The surface this nanobody covers on a Staphylococcus DeoR/GlpR transcriptional regulator is a largely polar patch of helices and loops. An acidic stretch lies beside a helix bearing phenylalanine, lysine and histidine, with exposed backbone around them. The structures and the effects on binding described here all come from computation, and none has been measured.

Target sequence: MLLEKFNINKSFMSATGVDIQNGLSNSEMEENLIKQYITSKATETFILADHSKMGKFTLLTYCDLSDINKMFTDKIPPKDINDFCQKHNIAVYF

Starting nanobody, numbered sequentially along the chain: QVQLQESGGGLVQAGGSLRLSCTTSGFTFTNILLSWFRQAPGEEREFVGRIRVGNGKLRYADSVKGRFTISRDNAKNTFYLQMNSLKTEDTAVYYCAALPSGSKDEYWGQGTQVTVSS

At the start, R52 in the binder's CDR2 forms salt bridges with target D64 and D67 and hydrogen-bonds to S66, while its neighbours R50, K57 and R59 bond to target backbone. In CDR3, L99 rests on target F84, S101 bonds to target D64, and E106 pairs with target K87. Each step mutates the incumbent, the best design so far.

The first step is R50->N, and the predicted effect is negative. The arginine hydrogen-bonds to the backbone of target S66 and H88. Asparagine is probably too short to reach there, although the variant has no reliable pose to confirm it.

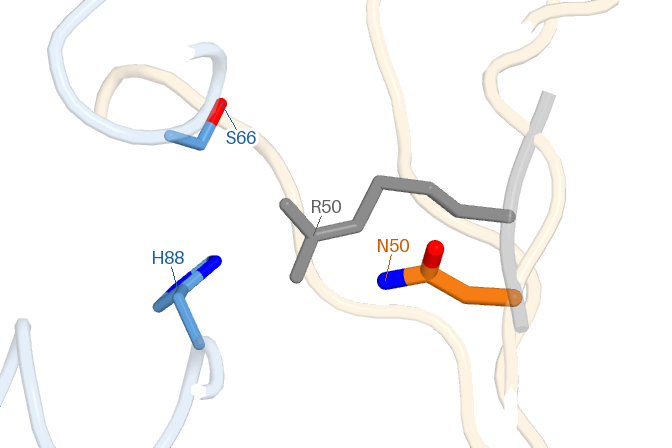
R50->N is shown with target S66 and H88, the old side chain in gray, the new one in orange and the target's residues in blue. Only one of the repeated predictions is pictured each time, with dashes for its possible hydrogen bonds; the discussion ignores those that don't recur across predictions.

S103->W, in CDR3, is expected to reduce affinity. The serine only brushes target I20 and F84. Such hydrophobic neighbours could in principle welcome an indole, but the mutant's placement is uncertain, and the ring may simply lack room.

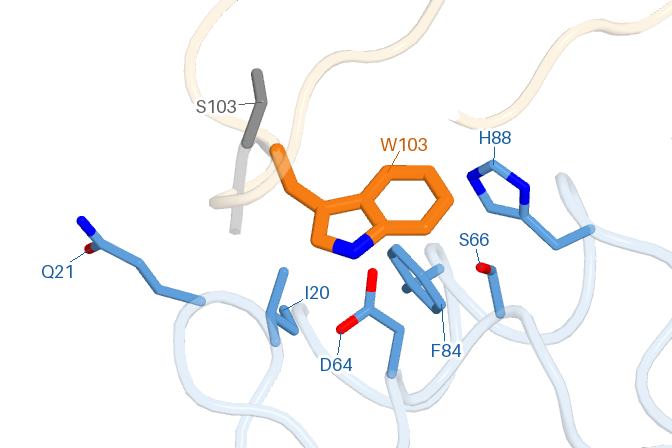
S103->W is shown near target I20, F84 and H88.

R52->K/L99->N is inferior by the score. Lysine keeps the charge but lacks the branched guanidinium that engages target D64, S66 and D67, while asparagine puts a polar amide where leucine meets target F84. Either mutation could account for the poorly defined complex.

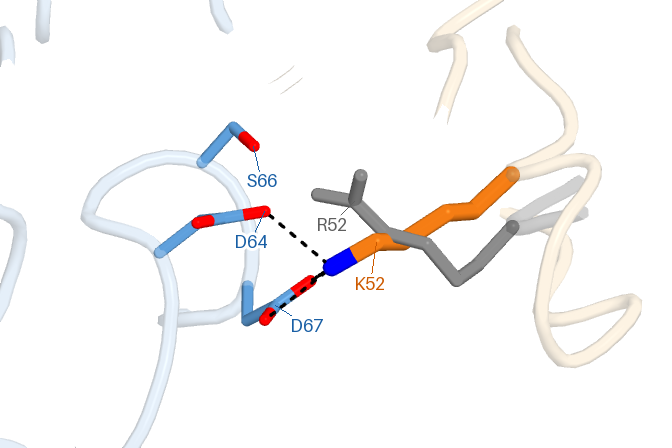
R52->K is shown with target D64, S66 and D67.

For K104->W, the predicted effect is negative. This CDR3 lysine lies against target I20, and with tryptophan the binder finds no convincing position. A rigid ring may fit less readily here than a flexible chain.

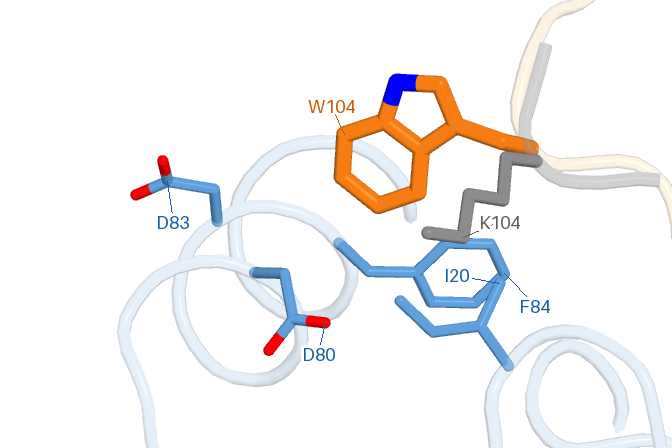
K104->W appears beside target I20, D80, D83 and F84.

T30->D/L99->E is expected to reduce affinity. T30, in CDR1, has no lasting contact, so suspicion falls on placing a carboxylate where L99 meets the ring of target F84. The pose is unresolved, however, and neither mutation is tested alone.

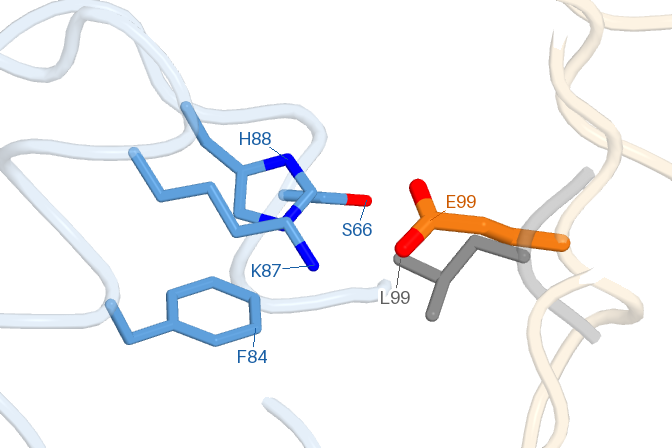
L99->E is shown with target S66, F84, K87 and H88.

R52->E/G102->T/D105->Y is far inferior by the score. In CDR3, G102 grazes target I20, Q21 and D64, and D105 grazes target K87. Reversing the charge at binder position 52 should repel target D64 and D67, but the bulkier CDR3 residues may also hurt, and no dependable pose emerges.

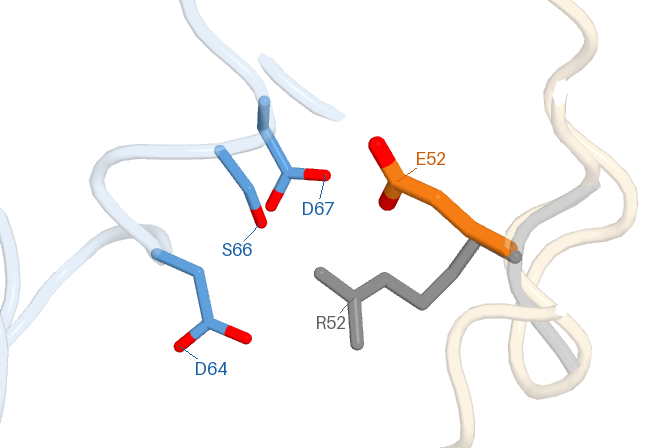
R52->E is laid onto the earlier design's pose beside target D64, S66 and D67.

R59->V is expected to enhance affinity, and this variant replaces the starting design as the incumbent. The arginine bonds to the backbone of target I68 and N89 and lies against N69 and N89, whereas valine only skims the latter pair. Contacts are lost, so they do not explain the gain.

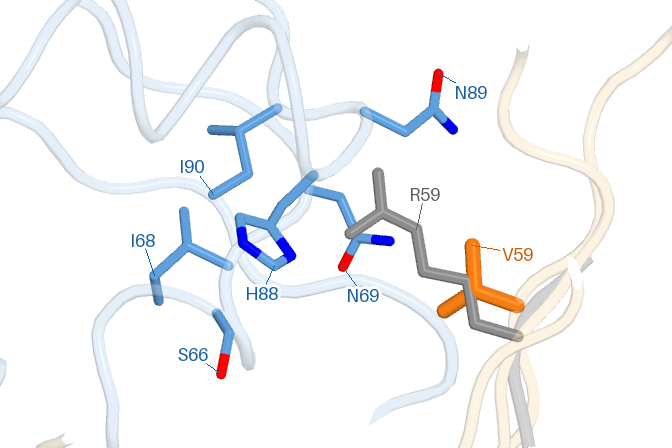
R59->V is shown with target I68, N69 and N89.

With R52->H/V59->L, the predicted effect is strongly negative. Histidine is shorter than arginine and mostly neutral, so it is unlikely to preserve the salt bridges to target D64 and D67. Leucine adds bulk near target N69 and N89, but its share is unknown, and the variant cannot be placed with confidence.

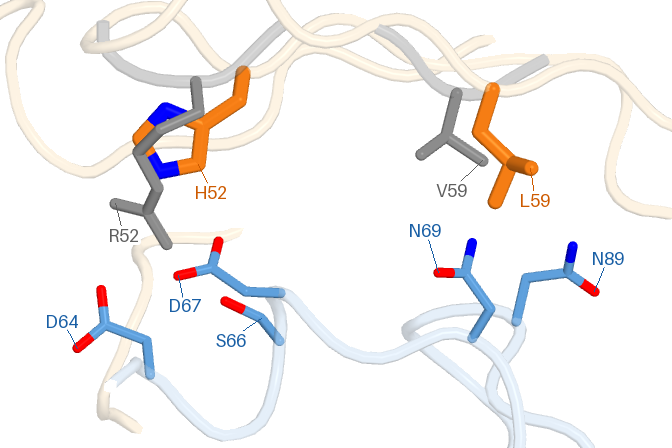
R52->H/V59->L appears with target D64, S66, D67, N69 and N89.

N55->T/S101->M/G102->A is expected to reduce affinity sharply. N55, in CDR2, makes only glancing contact with target S40. Methionine removes the S101 hydroxyl, a natural partner for target D64, and alanine may restrict the loop where glycine lets it bend. Both ideas are tentative, since the resulting pose is unreliable.

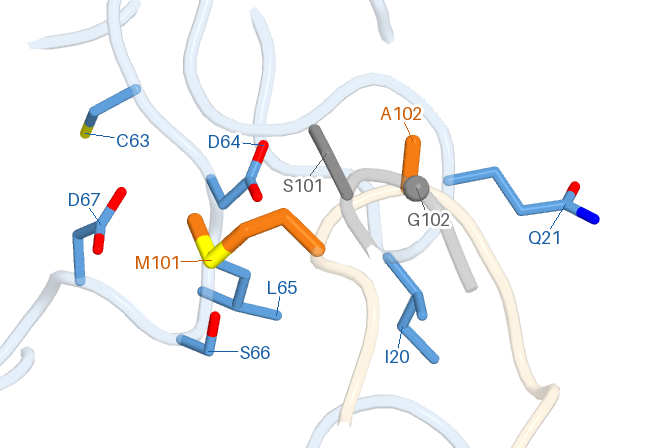
S101->M/G102->A is laid onto the earlier design's pose near target I20, Q21, D64 and S66.

D105->A is far inferior by the score. The aspartate's light touch on target K87 disappears, and binder W108 now lies against that lysine. So small a change in contacts hardly explains so large a penalty. The carboxylate may help through longer-range attraction to the lysine, or by shaping CDR3.

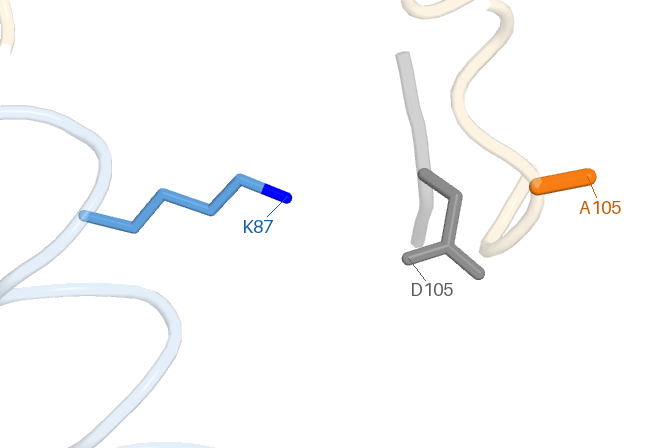
D105->A is shown with target K87.

The predicted effect of G102->R/E106->D is positive, and both mutations join V59 in the incumbent. R102 reaches target T61, which the glycine does not contact. The shorter D106 keeps the salt bridge to target K87 but gives up the glutamate's packing on K87 and H88 and its hydrogen bond to H88. Binder W108 also settles against target K87. The new packing may outweigh the losses, but neither mutation can take sole credit.

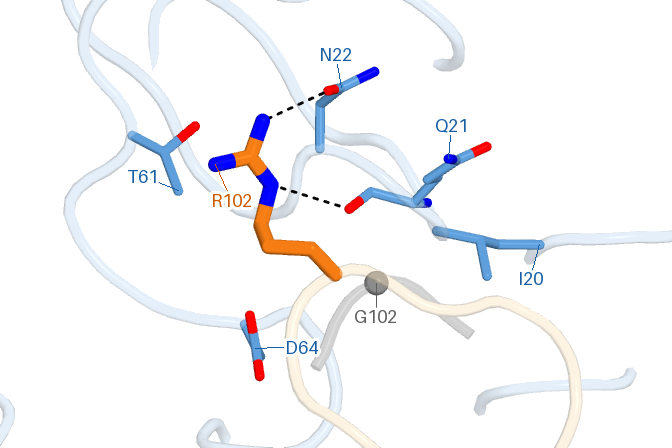
G102->R is shown among target I20, Q21, N22, T61 and D64.

G54->K/V59->R/R102->M is superior by the score and becomes the incumbent. K54, in CDR2, makes no persistent contact, and M102 exchanges the packing on target T61 for a light touch on I20, Q21 and D64. The restored R59 bonds to the backbone of target D67, I68, H88 and N89 and rests on N69, a setting that suits a long hydrogen-bond donor.

The pose also shifts. In CDR1, N31 now bonds to target D64 and L33 meets target H88, while binder L99 moves from target F84 to K87. Binder R50 and K57 lose their backbone bonds to target H88 and T39, respectively. Since valine outscores arginine at position 59 in the earlier background, the arginine's value probably depends on the pose or the accompanying mutations.

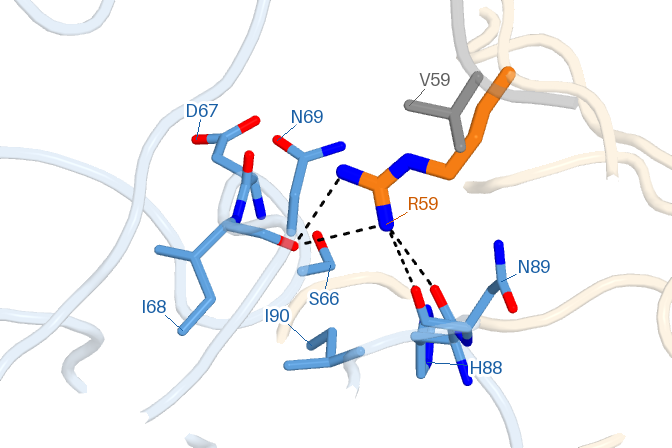
V59->R is shown with target D67, I68, N69, H88 and N89.

R50->Y/S101->H/D105->L has a strongly negative predicted effect. In the incumbent, R50 bonds to the backbone of target S66, S101 bonds to target D64 and S66, and D105 brushes target K87. Rings may crowd the polar site, and leucine removes a charge that appears useful. No trustworthy pose results, and the causes cannot be separated.

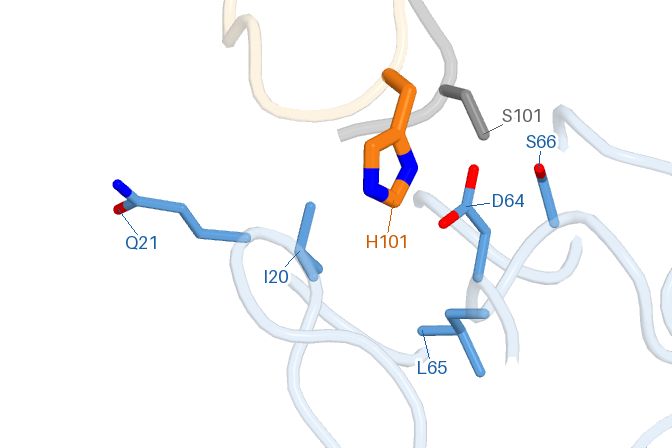
S101->H is laid onto the earlier design's pose near target D64, L65 and S66.

L99->W/S101->K is expected to reduce affinity greatly. Tryptophan keeps the leucine's contacts with target K87 and H88, but lysine loses the serine's bonds to target D64 and S66 and scarcely meets D64, despite their opposite charges. Binder N31 and L33 lose their contacts, and R59 its bond to target D67. New contacts from binder K57 to target T39, and from binder M102 to target N22 and G23, apparently fail to compensate. Fit may matter more than charge at position 101, though the tryptophan could also be responsible.

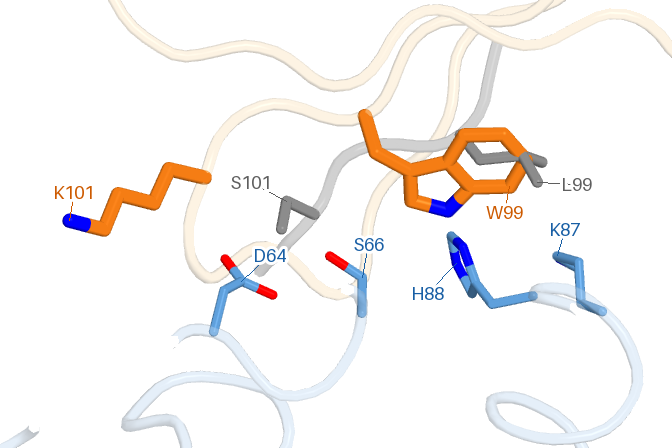
L99->W/S101->K appears with target D64, S66, K87 and H88.

V53->T/M102->R is inferior by the score. Neither residue at CDR2 position 53 steadily engages the target. R102 gains hydrogen bonds to target N22 and the backbone of Q21, and binder K57, L99 and K104 regain target T39, F84 and I20, respectively. Against that, binder N31, L33 and R59 let go of target D64, H88 and D67. Arginine at 102 also features in an earlier gain, so the trouble may be this exchange of contacts, or the threonine, more than arginine itself.

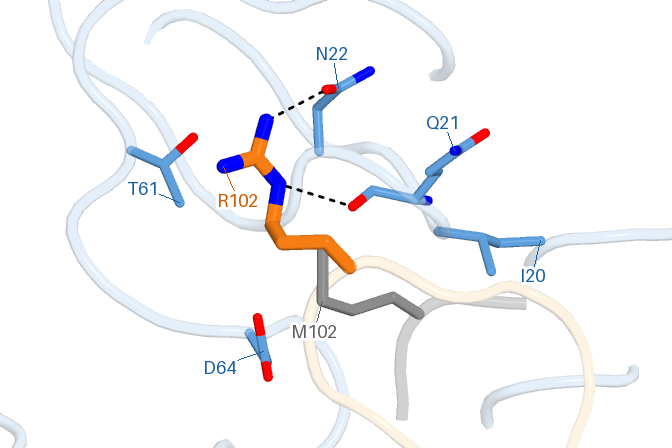
M102->R is shown among target I20, Q21, N22, T61 and D64.

For R59->M, the predicted effect is negative. Methionine lies against target N89 but cannot donate the arginine's hydrogen bonds to the target backbone. Binder R50 recovers its bond to the backbone of target H88, which seems too little to offset the loss in this background.

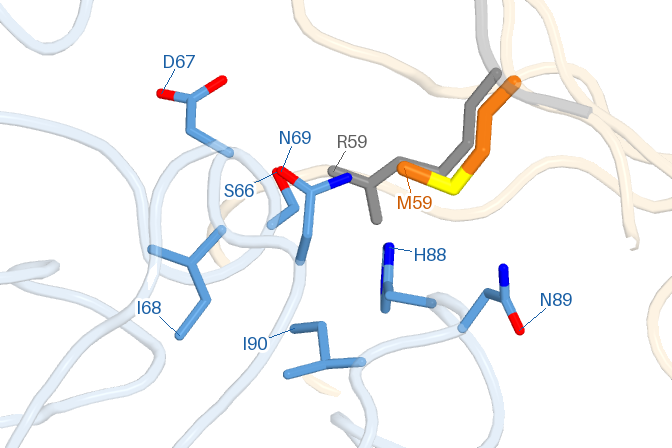
R59->M is shown with target D67, I68, N69, H88 and N89.

The best design overall is therefore the one produced by G54->K/V59->R/R102->M. With position 59 back to arginine, it differs from the start by G54->K/G102->M/E106->D. It is far superior to the start by the score, and its interface is predicted with confidence.

Final sequence: QVQLQESGGGLVQAGGSLRLSCTTSGFTFTNILLSWFRQAPGEEREFVGRIRVKNGKLRYADSVKGRFTISRDNAKNTFYLQMNSLKTEDTAVYYCAALPSMSKDDYWGQGTQVTVSS

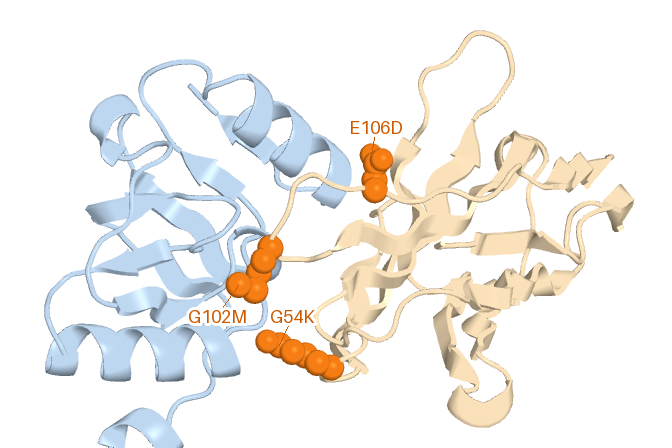
The whole final complex has the target in pale blue and the binder in pale orange, with the side chains of G54->K/G102->M/E106->D as orange spheres.

The predictions favor a binder that meets target D64, S66 and D67 with well-placed hydrogen-bond donors: arginine at 50 and 52, a small serine at 101 and asparagine at 31. Arginine at binder position 59 is preferred to methionine in the final pose, although valine is preferred to arginine in the starting design. Along target K87, H88 and N89, the favored design packs with L33, L99 and framework F37 and F47, and offers the target lysine acidic residues at 105 and 106. Binder K54 and M102 belong to the best combination, but their separate worth is unknown.

The predictions argue against tryptophan at binder positions 103 and 104, shortening R50 to asparagine and, especially, removing the acid at 105. Every variant that replaces R52, L99 or S101 also scores worse, though always alongside other mutations, so these are best retained.